The target is tRNA (guanine-N(7)-)-methyltransferase from Bacillota.

Target sequence: MKYETKKKPGSKEKLLGYKELVITNPQENKGKWKEYLGTEKIHIELGTGRGKFINSLAEQNGEIFHIGIEIKEEVLLNAVEKAHNNSLKNLKFMWTDINNIDEIFDTNEIDRIYINFCDPWPKTRHSRRRLTHRSFLEKYKEILKSDGEIHFKTDNEELFEFSLNEISDSNLKLKDIYLDLYRDKEIETTKTEYEEKFIDLGKKYLV

Starting minibinder sequence: NSDDDELLDRQNDRDLRSIARQYREIRRAYERNGDTDPNREHPVTFTMPGATEPITYIFRPAKPMYMKVSLN

Predicted starting complex, target first:
Amino acid sequence: MKYETKKKPGSKEKLLGYKELVITNPQENKGKWKEYLGTEKIHIELGTGRGKFINSLAEQNGEIFHIGIEIKEEVLLNAVEKAHNNSLKNLKFMWTDINNIDEIFDTNEIDRIYINFCDPWPKTRHSRRRLTHRSFLEKYKEILKSDGEIHFKTDNEELFEFSLNEISDSNLKLKDIYLDLYRDKEIETTKTEYEEKFIDLGKKYLV
Amino acid sequence: NSDDDELLDRQNDRDLRSIARQYREIRRAYERNGDTDPNREHPVTFTMPGATEPITYIFRPAKPMYMKVSLN
């Protein structure tokens, strides 16, 4: 039986049609991103998905330019359509492999990296695909400003433990940790679509 | 100087490994005992890198976890 990936016909054409939101040839801006975007601060989300988080973050933080990065065209199209409908001017997207970020961004160009609910790749032979693997962390260290941060959120316990060890082995510093985010942090946080569904399910079973 | 920086880096690494070890031990004990209560609280005590006093955090399995990480 032939396995087929479910992709909408014309998703690529629709995505690339959003010329003011989708950056093609992002490597051409290496070292010039802040000038190109007209900003003093750039935050990026790795694996932006359907874009609830990055869209909400851009709405809340008008003085920061946000870039959502996603390899799956049909998922990214959803994120781009949200940004278009919200008329956001401080948000753009890249349709690219996250492996390319050190070809796209120069040293000290990025102020913050967000990684939310990324694929855990649970098999040991796939560990290099994890966005917190040391090979990725070295790229993040290169492109981050000296006072820049990586904000990492997951509900996968094995991935979180793995990530703590990779951060240690990469000489990164732990600034904050929350082992039950909603209990250990009383302030409102920007949420993903996944988080909202998870919270609603948890509330049903707590009654 | 550079010697002081190396000592601080080694201490940071030991503190992170201690956090990861405590987290792993609680998680494995939870799994072995067959505890299915997702709201059971497990206090975990550690000293954050650079802090002088320990802090107790609450671990609950299958809840979102979060960290902020920096270069310095």

All structures and outcomes here are computed predictions, and none has been tested by experiment.

Trial 1 takes the starting design as the baseline and changes binder Tyr66 to Phe. In the binder's third strand, the tyrosine hydrogen bonds to target His151 and lies against Phe152, Lys153, Tyr178 and Leu181. In the presence of this substitution, predicted binding appears unaffected. Phenylalanine gives up the bond to His151 but retains most of the packing, so the hydroxyl is probably dispensable. The baseline keeps tyrosine.

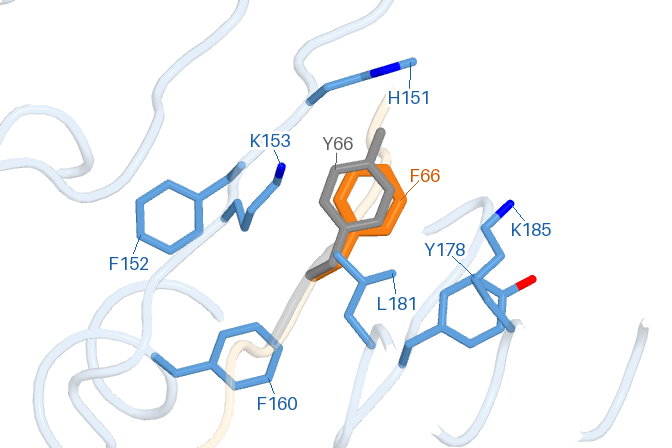
Tyr66 to Phe, with the old side chain gray, the new one orange and target residues, including His151, Lys153 and Tyr178, blue. Here and below, any dashes link polar atoms that lie close in one sampled model; the text follows the consensus of the predictions, so the two can differ.

Trial 2 combines Tyr66 to Trp with Lys68 to Arg. Both sit in the third strand against target His151, and the lysine also touches Asp176. Applied together, the substitutions are predicted to benefit binding, and both enter the baseline. Tryptophan extends to target Asp176, while arginine forms a salt bridge with Glu149, and the backbone pairing holds. Either the broader ring or the new charge pair could be responsible.

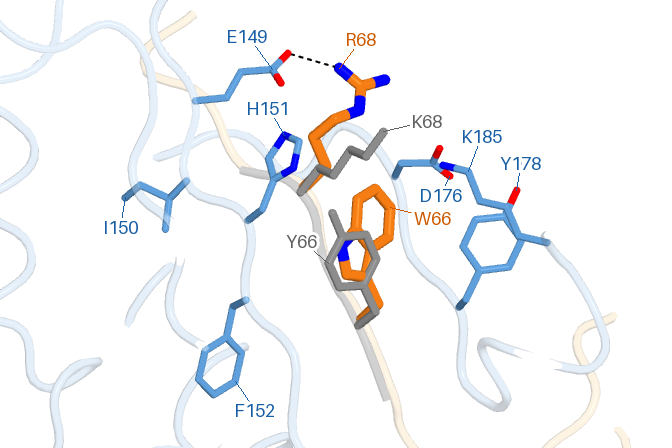
Tyr66 to Trp and Lys68 to Arg, with target Glu149, His151, Asp176 and Tyr178.

Trial 3 changes Ala62 to Ile in the loop before the third strand, where the alanine's backbone hydrogen bonds to target Glu157. In silico, the variant's affinity declines relative to the baseline. Isoleucine makes no lasting contact with the target. Its bulky, branched side chain may shift the loop enough to break the backbone bond.

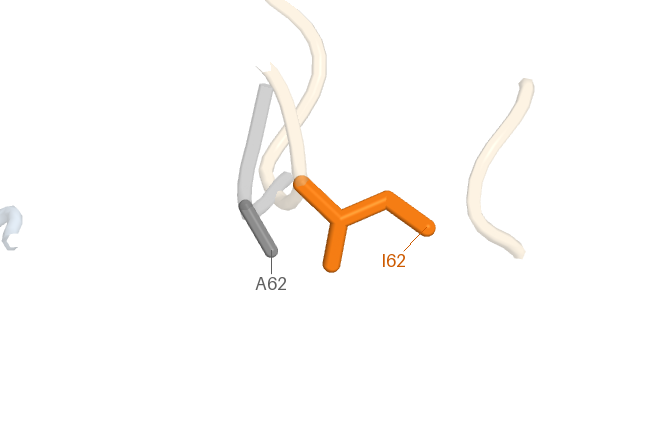
Ala62 to Ile, with the old binder laid onto the new pose and no target residue near enough to draw.

Trial 4 pairs Lys63 to Glu with Ser70 to Thr. The loop lysine rests against target Asp180, while the third-strand serine touches Lys175 and pairs with the backbone of Lys173. With these substitutions, predicted binding appears diminished. Threonine adds a contact with target Glu149 and glutamate bonds to the backbone of Arg183, but binder Arg60 loses its salt bridge to Asp180. Placing an acid beside that aspartate may be costly, though this trial cannot separate the substitutions.

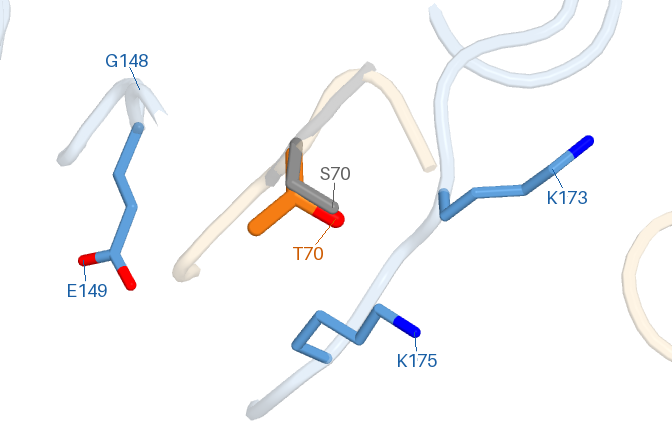
Ser70 to Thr, with target Glu149, Lys173 and Lys175.

Trial 5 changes Met65 to Tyr at the start of the third strand. The methionine pairs with the backbone of target Thr154 and nestles among Asp155, Glu157, Phe160 and Leu179. Applied to this binder, the substitution is predicted to be detrimental. Tyrosine has the same neighbors, so its contacts do not explain the result. A large, rigid ring may fit less comfortably than a flexible chain.

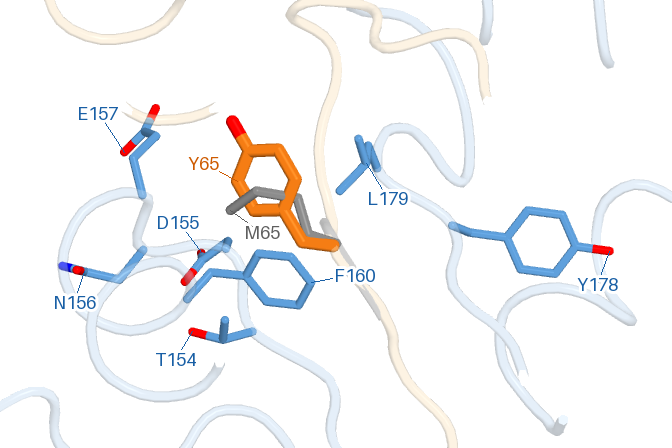
Met65 to Tyr, with target Thr154, Glu157, Phe160 and Leu179.

Trial 6 makes Lys63 to Glu alone, replacing the loop's positive charge beside target Asp180. Computed affinity falls below that of the baseline. The glutamate bonds to the backbone of target Tyr182 but lies close to Asp180, making repulsion between like charges a likely cause. This substitution could therefore account for the decline in trial 4 as well.

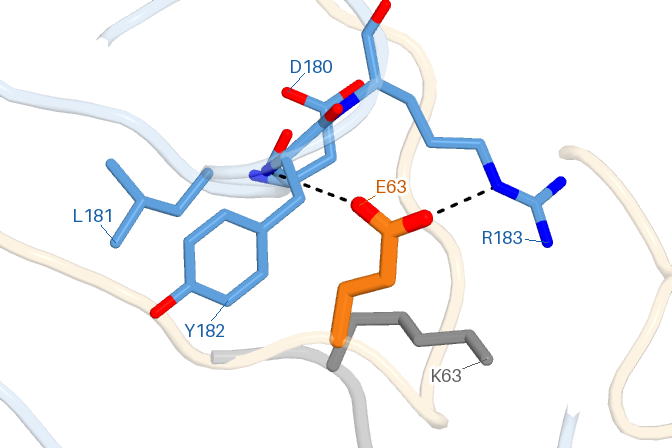
Lys63 to Glu, with target Asp180, Tyr182 and Arg183.

Trial 7 changes Met48 to Asn in the loop between the binder's first and second strands. The methionine lies across target Leu174, Lys175, Asp176 and Ile177. In the presence of asparagine, modelled binding appears weaker. The new residue finds no steady partner, probably because it is too short and polar to cover this partly hydrophobic stretch.

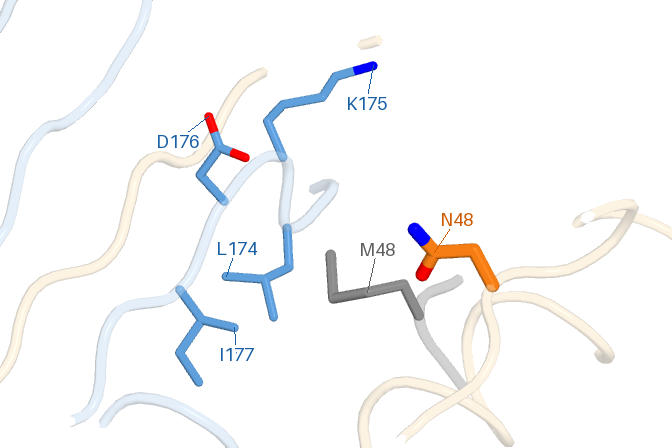
Met48 to Asn, with target Leu174, Lys175, Asp176 and Ile177.

Trial 8 changes Tyr30 to Arg on the binder's helix, where the tyrosine has no consistent contact with the target. The substitution is predicted to be highly beneficial and is carried forward. Arginine forms a salt bridge with target Glu157, and farther along the helix, binder Asp13 and Arg17 gain hydrogen bonds to target Ser168. A long, positive side chain suits this acidic patch and may help seat the whole helix.

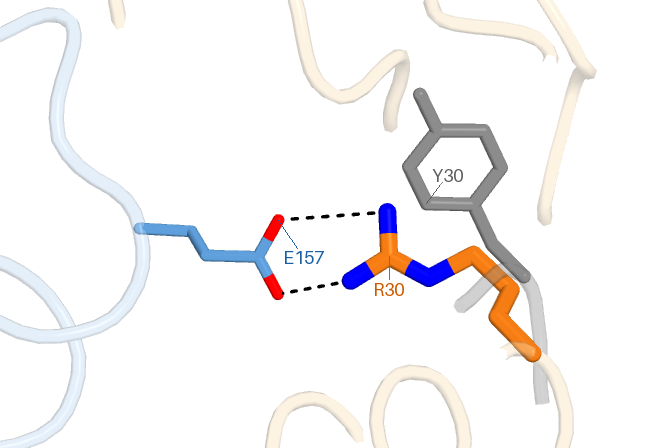
Tyr30 to Arg, with target Glu157.

Trial 9 changes Tyr23 to Leu, also on the helix. The tyrosine presses against target Glu157, Phe160 and Leu179. In silico, affinity improves, and this variant becomes the baseline. Leucine touches only Phe160, but binder Ile19 now meets target Ile177, and binder Arg24 meets target Glu161. The smaller hydrophobic side chain may let its neighbors settle closer, even as its own footprint shrinks.

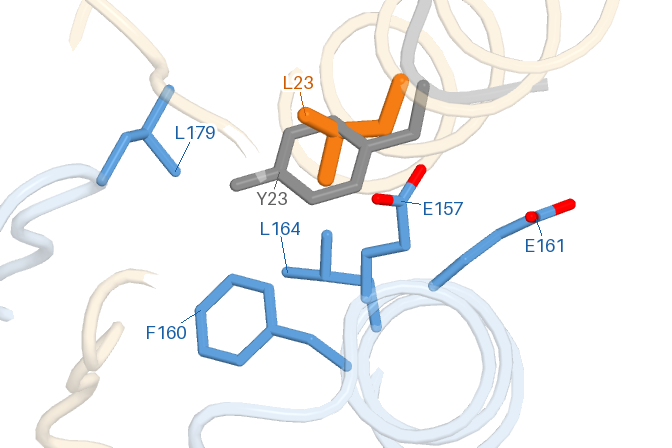
Tyr23 to Leu, with target Glu157, Phe160, Glu161 and Leu179.

Trial 10 changes Ser70 to Trp at the end of the third strand, where serine touches target Lys175 and pairs with the backbone of Lys173. With tryptophan present, predicted binding appears unchanged, and serine stays. The ring adds contacts with target Asp147 and Glu149, while the backbone pairing persists. Covering charged, probably exposed side chains may simply offer little reward.

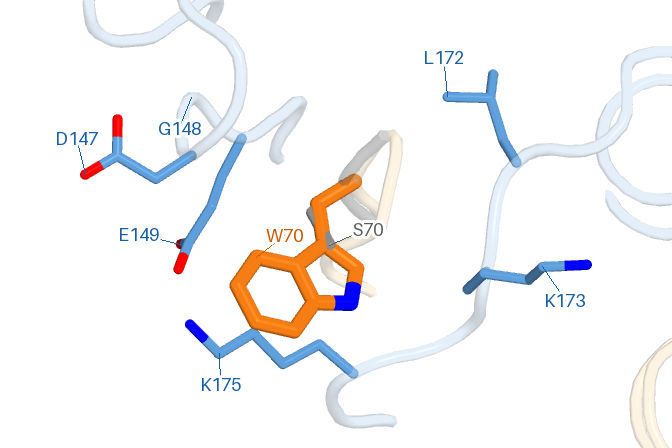
Ser70 to Trp, with target Asp147, Glu149, Lys173 and Lys175.

Trial 11 makes Asp13 to Leu and Leu16 to Met on the helix. The aspartate hydrogen bonds to target Ser168, and Leu16 sits against Ile167, Ser168 and Leu174. The pair is predicted to be neutral for binding and is not kept. Binder Leu13 replaces the hydrogen bond with packing, and Met16 additionally reaches target Leu164. The added packing may offset the lost polar bond, or neither change may matter much.

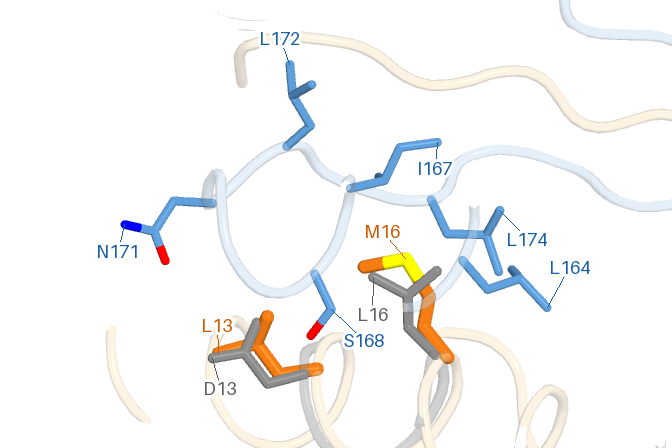
Asp13 to Leu and Leu16 to Met, with target Leu164, Ile167, Ser168 and Leu174.

Trial 12 combines Met67 to Leu with Val69 to Ile in the third strand. The methionine's target neighbors include Phe152, Phe160, Leu164 and Ile167, and the valine's include Ile150, Ile167 and Leu172. Computed affinity is on par with the baseline, which stands. Both new residues shed some contacts but preserve their backbone pairing, and leucine reaches target Ile177. This hydrophobic surface seems to tolerate modest changes of shape.

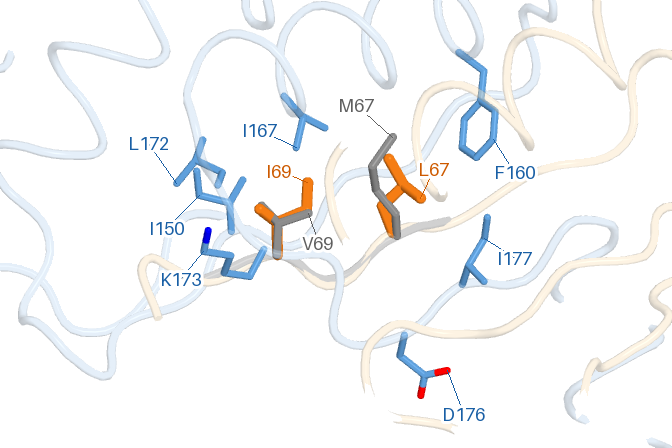
Met67 to Leu and Val69 to Ile, with target Ile150, Phe160, Ile167 and Leu172.

Trial 13 makes Arg30 to Val on the helix and Glu41 to Asp in the following loop. The old residues form salt bridges with target Glu157 and Arg183, respectively. In the presence of these substitutions, predicted binding appears greatly diminished. Neither replacement holds a target contact, and binder Val44, Phe46 and Met48 lose hydrophobic contacts too. Valine lacks the charge and aspartate probably lacks the reach. Trial 8 suggests that losing arginine matters, but the share due to each is unknown.

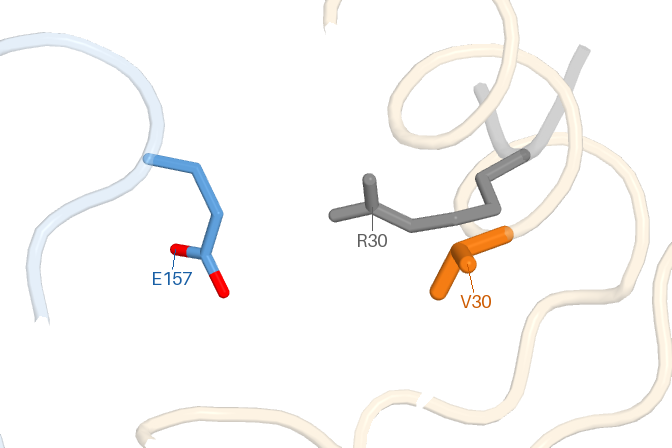
Arg30 to Val, with target Glu157.

Trial 14 changes Asp15 to Ala, at a helix position with no stable target contact. Applied to this binder, the substitution is predicted to be beneficial, and it joins the baseline. Alanine only grazes target Leu174, which hardly explains the gain. It favors helices more than aspartate does, however, and removing a charge near a hydrophobic surface may also help.

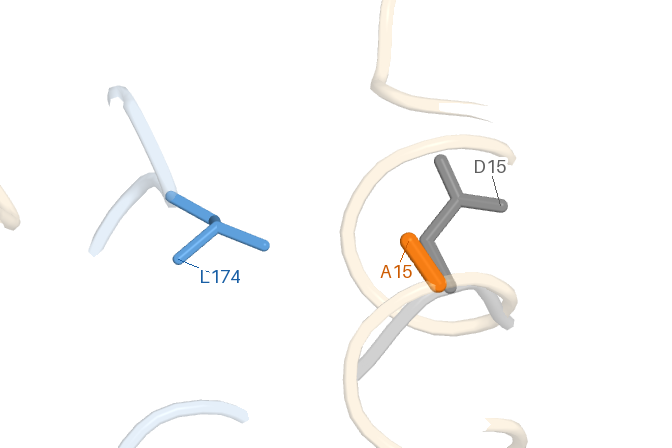
Asp15 to Ala, with target Leu174.

Trial 15 pairs Arg27 to Tyr with Trp66 to Ile. The helix arginine forms salt bridges with target Glu158 and Glu161, while the strand tryptophan covers His151, Lys153, Asp176, Tyr178 and Leu181. In silico, affinity is about level with the baseline, and neither substitution is adopted. Tyrosine still leans on target Glu157 and Glu158 without the salt bridges, and isoleucine retains Lys153 and Tyr178. The contacts do not explain why these losses cost so little, though the preserved backbone pairing may help.

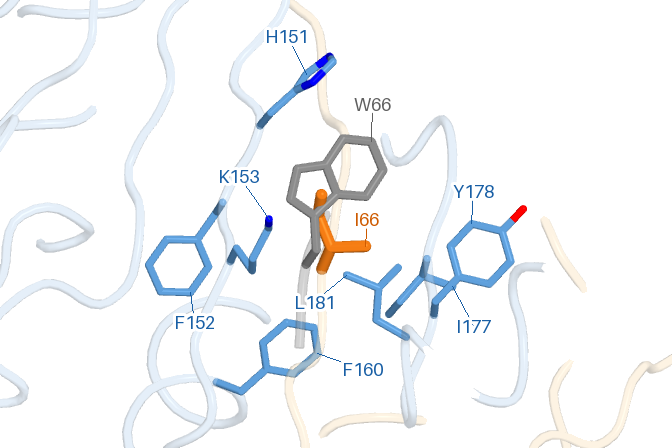
Trp66 to Ile, with target His151, Lys153, Tyr178 and Leu181.

Trial 16 changes Met65 to His. In the current baseline, this strand methionine touches target Glu157, Phe160 and Leu179. With histidine in place, modelled binding appears unaffected, so methionine remains. Histidine loses Glu157, keeps the hydrophobic neighbors and hydrogen bonds to the backbone of Leu179. Set beside trial 5, this suggests that the site accepts a small ring more readily than a large one.

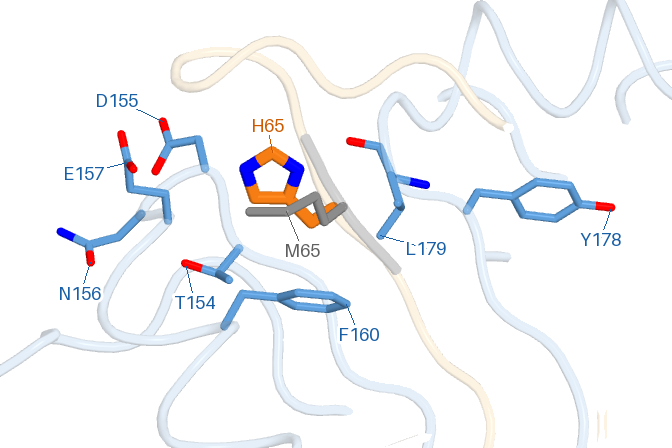
Met65 to His, with target Thr154, Phe160 and Leu179.

Trial 17 changes Arg30 to Lys, at the helix position that forms a salt bridge with target Glu157. The substitution is predicted to be neutral, and the baseline retains arginine. Lysine makes the same salt bridge. Together with the tyrosine and valine variants, this points to a positive charge on a long side chain as the useful feature.

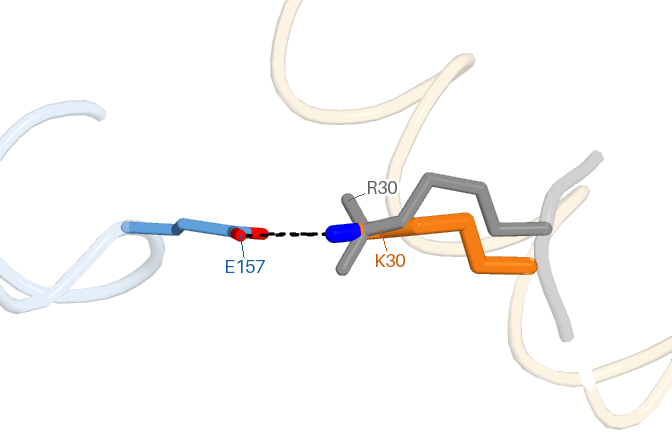
Arg30 to Lys, with target Glu157.

The best design overall is the variant from trial 14, which carries Asp15 to Ala, Tyr23 to Leu, Tyr30 to Arg, Tyr66 to Trp and Lys68 to Arg. It is predicted to bind far better than the starting design, and its interface is modelled with confidence.

Final sequence: NSDDDELLDRQNDRALRSIARQLREIRRARERNGDTDPNREHPVTFTMPGATEPITYIFRPAKPMWMRVSLN

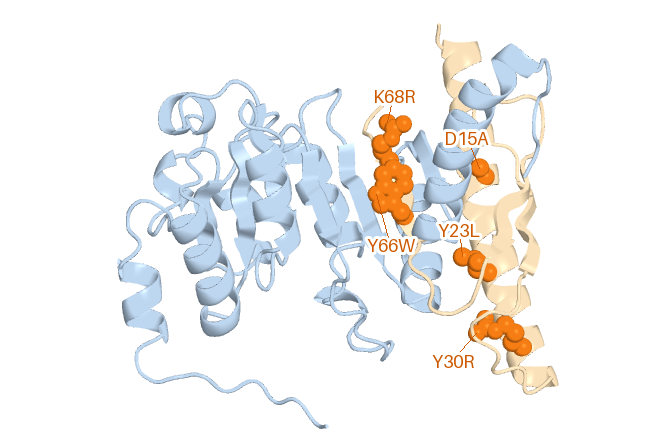
The final complex, with the target pale blue, the binder pale orange and side chains that differ from the start as orange spheres.

Against this target, the predictions favor a binder strand, positions 65 to 70, whose backbone pairs with target Ile150 to Thr154 on one side and Lys173 to Tyr178 on the other. Aliphatic side chains or methionine at binder positions 67 and 69, with helix residues Leu16 and Ile19, cover the hydrophobic surface around target Phe160, Leu164 and Ile167. Binder position 65 accepts methionine or histidine. Trp66 and Arg68 are favored as a pair, although position 66 appears tolerant.

On the binder's helix, the predictions most clearly favor arginine or lysine at position 30, facing target Glu157. They also prefer leucine to tyrosine at 23 and alanine to aspartate at 15. In the loops, they support keeping Met48, Ala62 and Lys63. The changes they disfavor are an acid beside target Asp180, a short polar residue at binder position 48, isoleucine at 62, tyrosine at 65, and the joint loss of the salt bridges from positions 30 and 41.